# Mutating a nanobody against molybdopterin-guanine dinucleotide biosynthesis protein B

Target, molybdopterin-guanine dinucleotide biosynthesis protein B: MPPVVSFVAASSNSGKTTLIEKIVPILKVRGLRVAVIKHASKGFDVDQPGKDSWRFQEAGADAVVLVGPEQLAVMRRLTGPPAPGEVELLAGNVDIIIKEGFKQDEINRIEVFRAGVSAERPLSLDDPSFLALVSDKPFSVPIPRFDLDDAEGVAEFIVRLHGL

Starting nanobody (each chain numbered sequentially): EVQLVESGGGVVQPGRSLRLSCAASGFTVSSYLMHWVRQAPGKGLEWIGNIFPDGSTLYNPSLKSLVTISRDDSTNTLYLQMNSLRAEDTAIYYCARINVPKAGQPAQNYWGKGTLVTVSS

A model of the two together, with the target as the first chain:
């Protein structure tokens, strides 16, 4: 199982997606294969009405697999919550897994905090179990802190933490 | 049983240097991410830096010209070298193992009792 790093925030609009978008290419330049697992708590639609794949799903298919020259997509109907670690196995043959939006994660967490998006303090002020804090303001926390725009520093921290 | 014991604190004049020790037992320091953290009177906890299992280090940018973290694997001891000490460096200094365990295990944080450093003219 490749290492997993989970980016979490107390509020939406914290900059998690933007930060991950910058980190992925930095890891790729180092020769690492990277998977990203996104929690879509409100669901998602990746298909369009009228497409063959959409029609197969409407007909009741439990899974539809699209095989293209450069991409593979799997749309699978869930019958219950995935088993622990099952989603990570779907990431395939990678060197690192980045998770985004899994608010219930308890380990391997990096907090992302943007001031002015909510009234809350960063969780890291009171919880040193986070690996690091990424924030747009300085805070006195017992863990490493990076600026929101320091994707290079965050990526390097992740690489050194996992011996990649 | 995991234990961390800091030592080497005391009263020191501004501009001087001081080396703190953290003796670890119950685990191998080189197997974990190890931190130095401090708390000045009436302030919150402030991260000083860490040493990775591979021996490389990362420092708080505001302190990185003043501190060096090292480790002696043969004695299972972590060190914090502090130079050009200032009055604002007066604090209780802690070593910590804030390791994120393997999947399926809860995070376990271990702290020493701390050693007091007073920088006073």
């Amino acid at each position: 199982m490749p290492p997993v790093v989970s980016f979490v925030a107390a509020s939406s609009n914290s900059g998690k997606t933007t930060l991950i978008e910058k980190i992925v290419p930095i890891l790729k330049v180092r020769g690492l294969r990277v998977a990203v697992i996104k929690h879509a708590s409100k669901g998602f639609d990746v298909d369009q009405p009228g497409k063959d794949s959409w029609r197969f799903q409407e007909a009741g298919a439990d899974a539809v697999v699209l095989v293209g020259p450069e991409q593979l997509a799997v749309m699978r109907r869930l019958t219950g919550p995935p088993a622990p670690g099952e989603v990570e196995l779907l990431a395939g043959n990678v060197d690192i897994i980045i998770k985004e939006g899994f608010k219930q994660d308890e380990i391997n967490r990096i907090e992302v905090f943007r001031a002015g998006v909510s009234a809350e303090r960063p969780l890291s002020l009171d919880d040193p179990s986070f690996l690091a804090l990424v924030s747009d303001k300085p805070f006195s926390v017992p863990i490493p802190r990076f600026d929101l725009d320091d994707a290079e520093g965050v990526a390097e921290f992740i690489v050194r933490l996992h011996g990649l | 049983e995991v234990q961390l014991v800091e030592s080497g604190g005391g009263v020191v004049q501004p501009g001087r240097s001081l080396r703190l020790s953290c003796a670890a037992s119950g685990f191998t320091v080189s197997s974990y991410l190890m931190h130095w953290v401090r708390q000045a009177p009436g302030k919150g906890l402030e991260w000083i830096g860490n040493i990775f299992p591979d021996g490389s280090t990362l420092y708080n940018p505001s302190l990185k010209s003043l501190v060096t973290i090292s480790r002696d694997d043969s004695t299972n001891t972590l060190y914090l070298q502090m130079n050009s000490l200032r009055a604002e460096d007066t604090a209780i200094y802690y070593c910590a193992r804030i390791n994120v365990p393997k999947a399926g295990q809860p995070a376990q944080n271990y702290w020493g009792k701390g050693t007091l450093v007073t920088v006073s003219s």

All structures and outcomes here are computed estimates of the interface and its quality, unsupported by any experiment.

## The CDR3 and CDR2 loops

With the starting nanobody as the parent sequence, what does phenylalanine in place of Ala103 in CDR3 do?

Prediction: The mutant is far inferior by the score. Ala103 has no stable contact with the target, and with phenylalanine the nanobody cannot be placed reliably. The contacts do not explain this, though the bulky ring may disturb the loop.

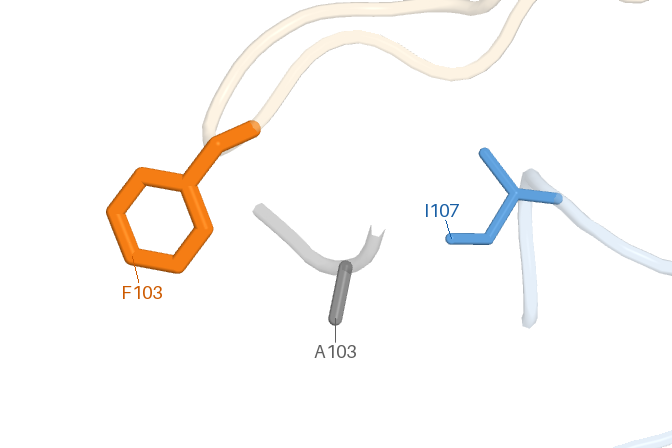
Phenylalanine (new, orange) in place of Ala103 (old, gray), overlaid on the parent's pose, with target Ile107 (blue). Each close-up shows one of several predicted models, with close polar atoms joined by dashes; a bond that most other predictions lack is treated as absent in the text.

How does aspartate in place of Phe52 in CDR2 fare?

Prediction: The calculation strongly disfavors it. Phe52 rests against target Phe157, Arg160 and Leu161, whereas the mutant has no dependable binding position. A short, charged side chain probably suits this largely nonpolar helical patch poorly.

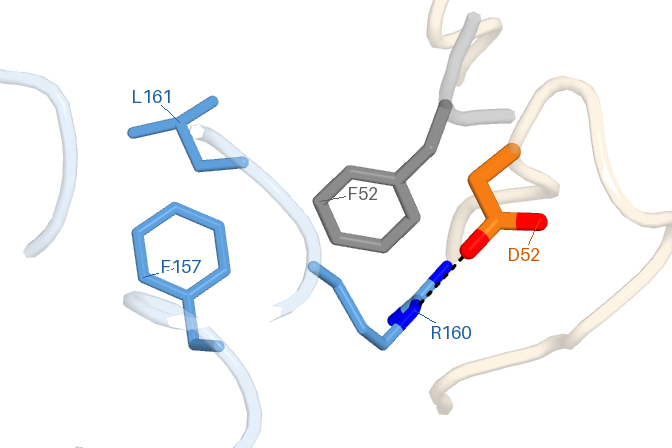
Aspartate in place of binder Phe52, with target Phe157, Arg160 and Leu161.

## CDR1 and the other loops

What follows from serine in place of Thr28 and isoleucine in place of Leu33 in CDR1, with glutamate in place of Gln108 in CDR3?

Prediction: This mutant is superior by the score and becomes the parent sequence. Leu33 lies against target Phe157 and Leu161, while Ile33 only grazes Leu161. Binder positions 28 and 108 have no stable contact before or after.

Elsewhere, framework Glu46 gains contact with target Ser140, and framework Pro61 with target Arg145 and Asp147. Binder Phe52 leaves target Leu161, and backbone hydrogen bonds from binder Leu45 and Thr57 to target Ser140 and Arg160, respectively, disappear. The nanobody seems to settle differently, but no single mutation can be credited.

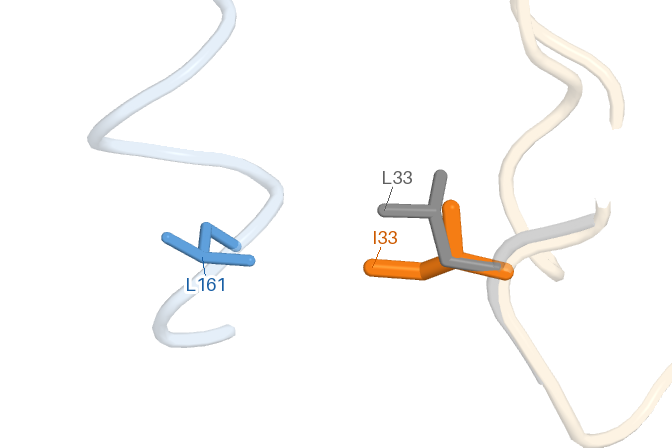
Isoleucine in place of binder Leu33, the parent overlaid on the new pose, with target Leu161.

What is the effect of isoleucine in place of Val29 in CDR1?

Prediction: The two are about level by the score, so Val29 stays. Neither side chain holds a contact with the target, which probably explains why the extra carbon matters little.

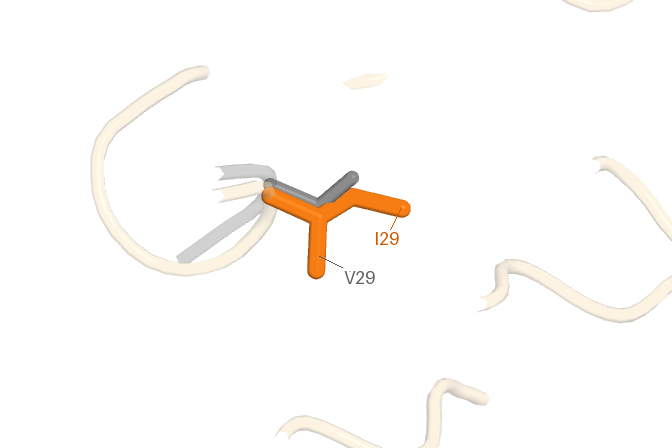
Isoleucine in place of binder Val29, with no target residue near enough to draw.

How does the nanobody respond to asparagine in place of Ser56 and leucine in place of Tyr59 in CDR2, plus methionine in place of Pro101 in CDR3?

Prediction: The combination is heavily disfavored by the calculation. Asn56 still lies against target Arg160 but lacks serine's hydrogen bond to it, and Leu59 loses tyrosine's faint contact with target Arg145. Where Pro101 brushes target Ile107, Asn108 and Ser129, Met101 presses on Ile107 and forms a backbone hydrogen bond to Asn108. The recently gained contacts of framework Glu46 and Pro61 vanish. These losses may outweigh the closer CDR3 contact.

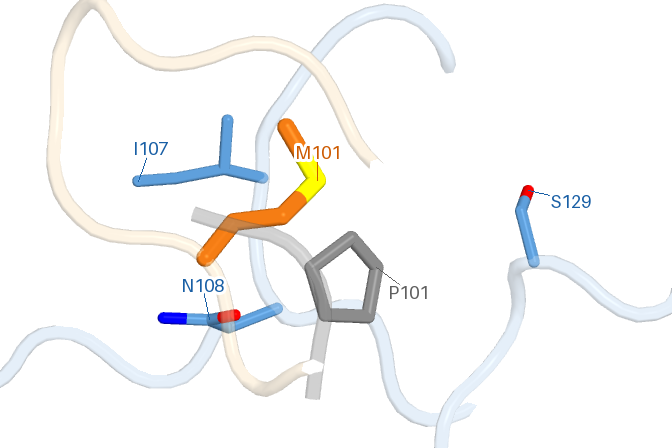
Methionine in place of binder Pro101, with target Ile107, Asn108 and Ser129.

What happens with phenylalanine in place of Lys102 in CDR3?

Prediction: The calculation has no clear preference, and the parent sequence stands. Lys102 only skims target Ile107, and phenylalanine finds no lasting partner, so this position appears to contribute little.

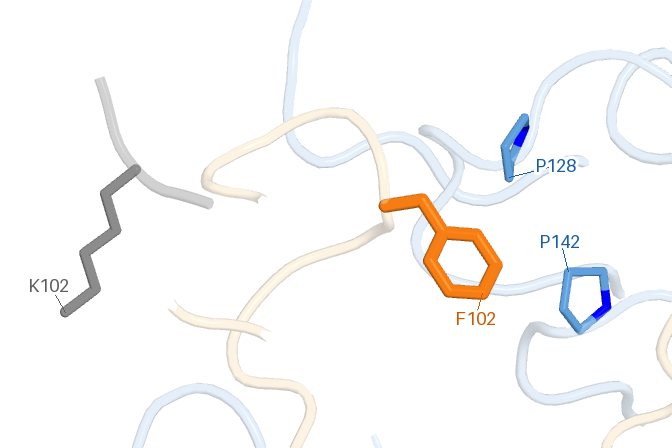
Phenylalanine in place of binder Lys102, the parent overlaid on the new pose, with target Pro128 and Pro142.

Where does a nanobody rank with threonine in place of Ile33, aspartate in place of Tyr59 and alanine in place of Pro101?

Prediction: It is inferior by the score and is dropped. Thr33 sits more firmly on target Leu161, Asp59 loses the light touch on target Arg145, and Ala101 meets target Ile107 and makes a backbone hydrogen bond to Asn108.

Binder Leu45 recovers its backbone bond to target Ser140, and binder Phe52 and Val100 reach target Leu161 and His162, respectively. However, binder Glu46, Ser56 and Leu58 stop packing against target Ser140, Arg160 and Phe157, respectively. The mixed exchange reveals no single cause.

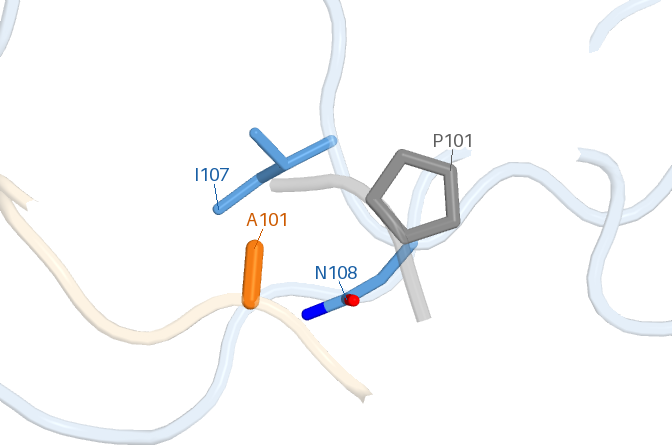
Alanine in place of binder Pro101, the parent overlaid on the new pose, with target Ile107 and Asn108.

## CDR2 and the target helix

What comes of phenylalanine in place of Ile33 in CDR1, with histidine in place of Phe52 and proline in place of Leu58 in CDR2?

Prediction: By the score, the mutant is far inferior. In the parent sequence, Ile33 grazes target Leu161, Phe52 covers target Phe157 and Arg160, and Leu58 leans on target Phe146 and Phe157. The mutant yields no trustworthy complex. Histidine adds polarity and proline restricts the backbone, but the mutations' effects cannot be separated here.

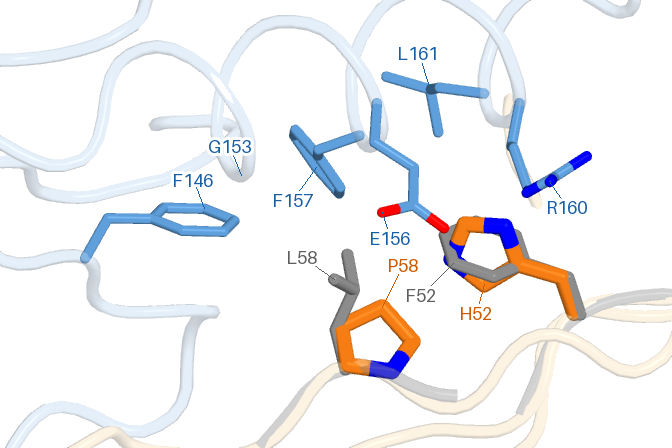
Histidine and proline in place of binder Phe52 and Leu58, overlaid on the parent's pose, with target Phe146, Phe157 and Arg160 among those drawn.

How does the binder fare with glutamine in place of Asp54, threonine in place of Ser56 and alanine in place of Pro101?

Prediction: The calculation disfavors it by a wide margin. In the parent sequence, target Arg160 forms a salt bridge with binder Asp54 and a hydrogen bond with binder Ser56, while Pro101 makes only glancing contacts. The mutant's placement is uncertain. Removing the negative charge opposite the arginine is a plausible cause, though it is not tested alone.

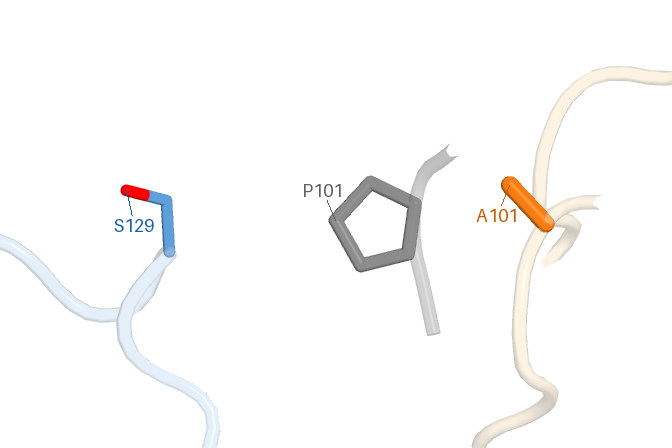
Alanine in place of binder Pro101, overlaid on the parent's pose, with target Ser129.

What does histidine in place of binder Phe52 do on its own?

Prediction: It is strongly disfavored by the calculation. Phenylalanine's contacts with target Phe157 and Arg160 give way to a complex that cannot be modelled with confidence. A ring alone seems insufficient, and the patch probably needs a nonpolar one.

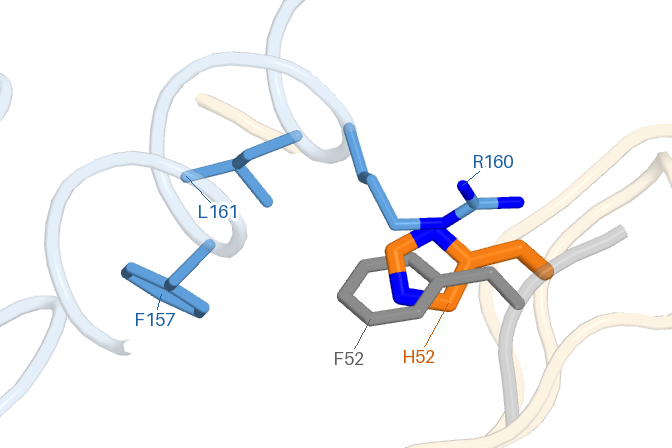
Histidine in place of binder Phe52, with target Phe157, Arg160 and Leu161.

How does leucine in place of Ser56 in CDR2 compare?

Prediction: The calculation favors this mutant, which becomes the parent sequence. Serine both touches target Arg160 and hydrogen-bonds to it, whereas leucine keeps only the packing. Arginine has a hydrocarbon stem beneath its charged tip, and covering it may be worth more than a hydrogen bond that water could also supply.

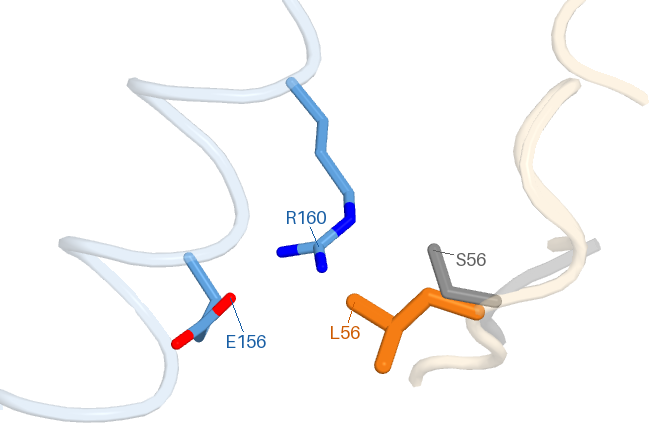
Leucine in place of binder Ser56, with target Glu156 and Arg160.

What results from histidine in place of Asn50 in CDR2?

Prediction: The mutant is greatly inferior by the score. Asn50 lightly touches target Pro144 and Phe157, while histidine lies squarely against Phe157. That closer contact does not explain the result, although the larger ring may crowd the interface.

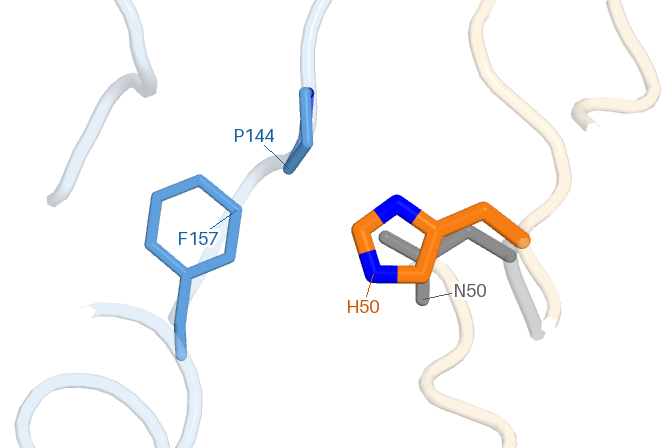
Histidine in place of binder Asn50, with target Pro144 and Phe157.

What about phenylalanine in place of Leu58 in CDR2?

Prediction: Superior by the score, this mutant becomes the parent sequence. Phe58 keeps leucine's contacts with target Phe146 and Phe157 and adds Glu156. Binder Phe52 regains target Leu161, while binder Val37, Asp54 and Val100 lose packing against target Pro142, Arg160 and Leu131, respectively, though the salt bridge survives. The broad ring probably fits the target's two aromatic side chains better.

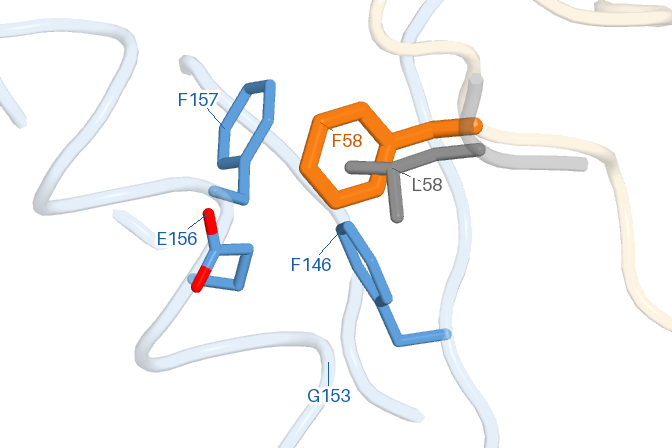
Phenylalanine in place of binder Leu58, with target Phe146, Gly153, Glu156 and Phe157.

Where does valine in place of binder Phe52 leave the design?

Prediction: It is disfavored by the calculation, so Phe52 stays. Phenylalanine spans target Phe157, Arg160 and Leu161, but valine scarcely reaches Arg160. Packing of binder Ile33 on target Leu161 and binder Val37 on target Pro142 apparently cannot compensate. Valine is nonpolar but seems too short.

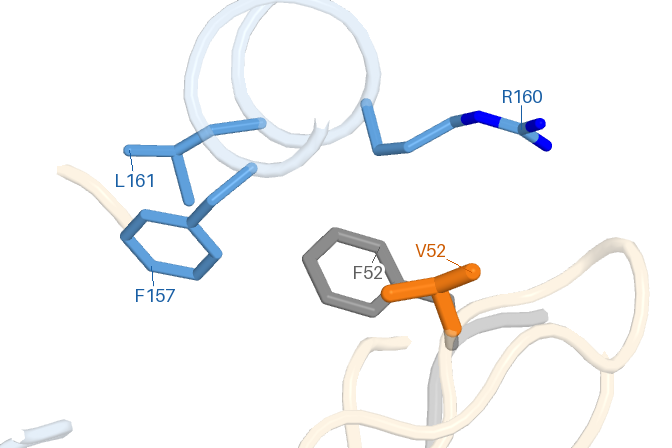
Valine in place of binder Phe52, with target Phe157, Arg160 and Leu161.

How does the binder do with leucine in place of Ile33, arginine in place of Asp54 and phenylalanine in place of Tyr59?

Prediction: The mutant is far inferior by the score and is not kept. Binder positions 33 and 59 retain their faint contacts with target Leu161 and Arg145, and binder Val100 regains target Leu131. Arg54 loses the salt bridge to target Arg160 and finds no stable partner. Charge reversal is the likeliest cause, but it is not isolated.

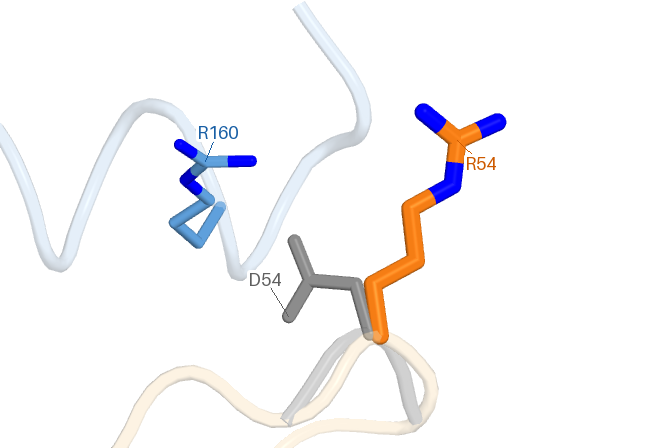
Arginine in place of binder Asp54, with target Arg160.

## The whole interface

The best design, far superior to the start by the score, carries Ser28, Ile33, Leu56, Phe58 and Glu108, and its interface is confidently predicted.

Its sequence: EVQLVESGGGVVQPGRSLRLSCAASGFSVSSYIMHWVRQAPGKGLEWIGNIFPDGLTFYNPSLKSLVTISRDDSTNTLYLQMNSLRAEDTAIYYCARINVPKAGQPAENYWGKGTLVTVSS

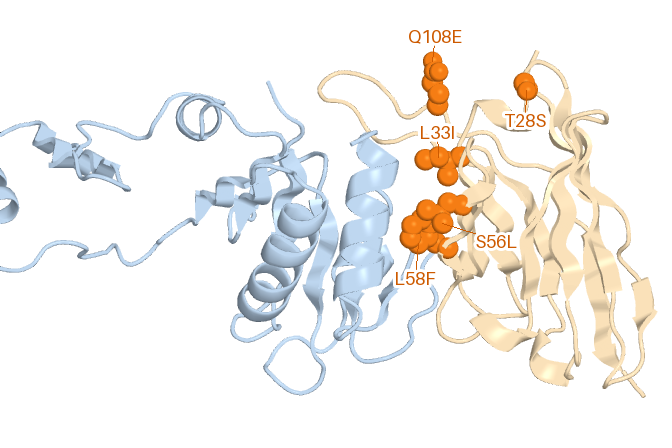
The final complex, with the target pale blue, the binder pale orange and side chains that differ from the start as orange spheres.

The predictions favor a binder that engages two neighboring surfaces. Along the target's loop and strand from Ser140 to Asp147, framework Leu45 and Trp47 form backbone hydrogen bonds with target Val141 and cover Pro142, flanked by framework Glu46 and Pro61. These framework residues are never mutated, so their role is inferred from structure.

At the target helix, the predictions favor large nonpolar CDR2 side chains: phenylalanine at 52 and 58, and leucine at 56. Binder Asp54 supplies a negative charge for target Arg160, and binder Val100 rests on target Leu161. The calculation argues against small or polar residues at binder position 52, histidine at 50, phenylalanine at 103 and, less certainly, removing the acid at 54.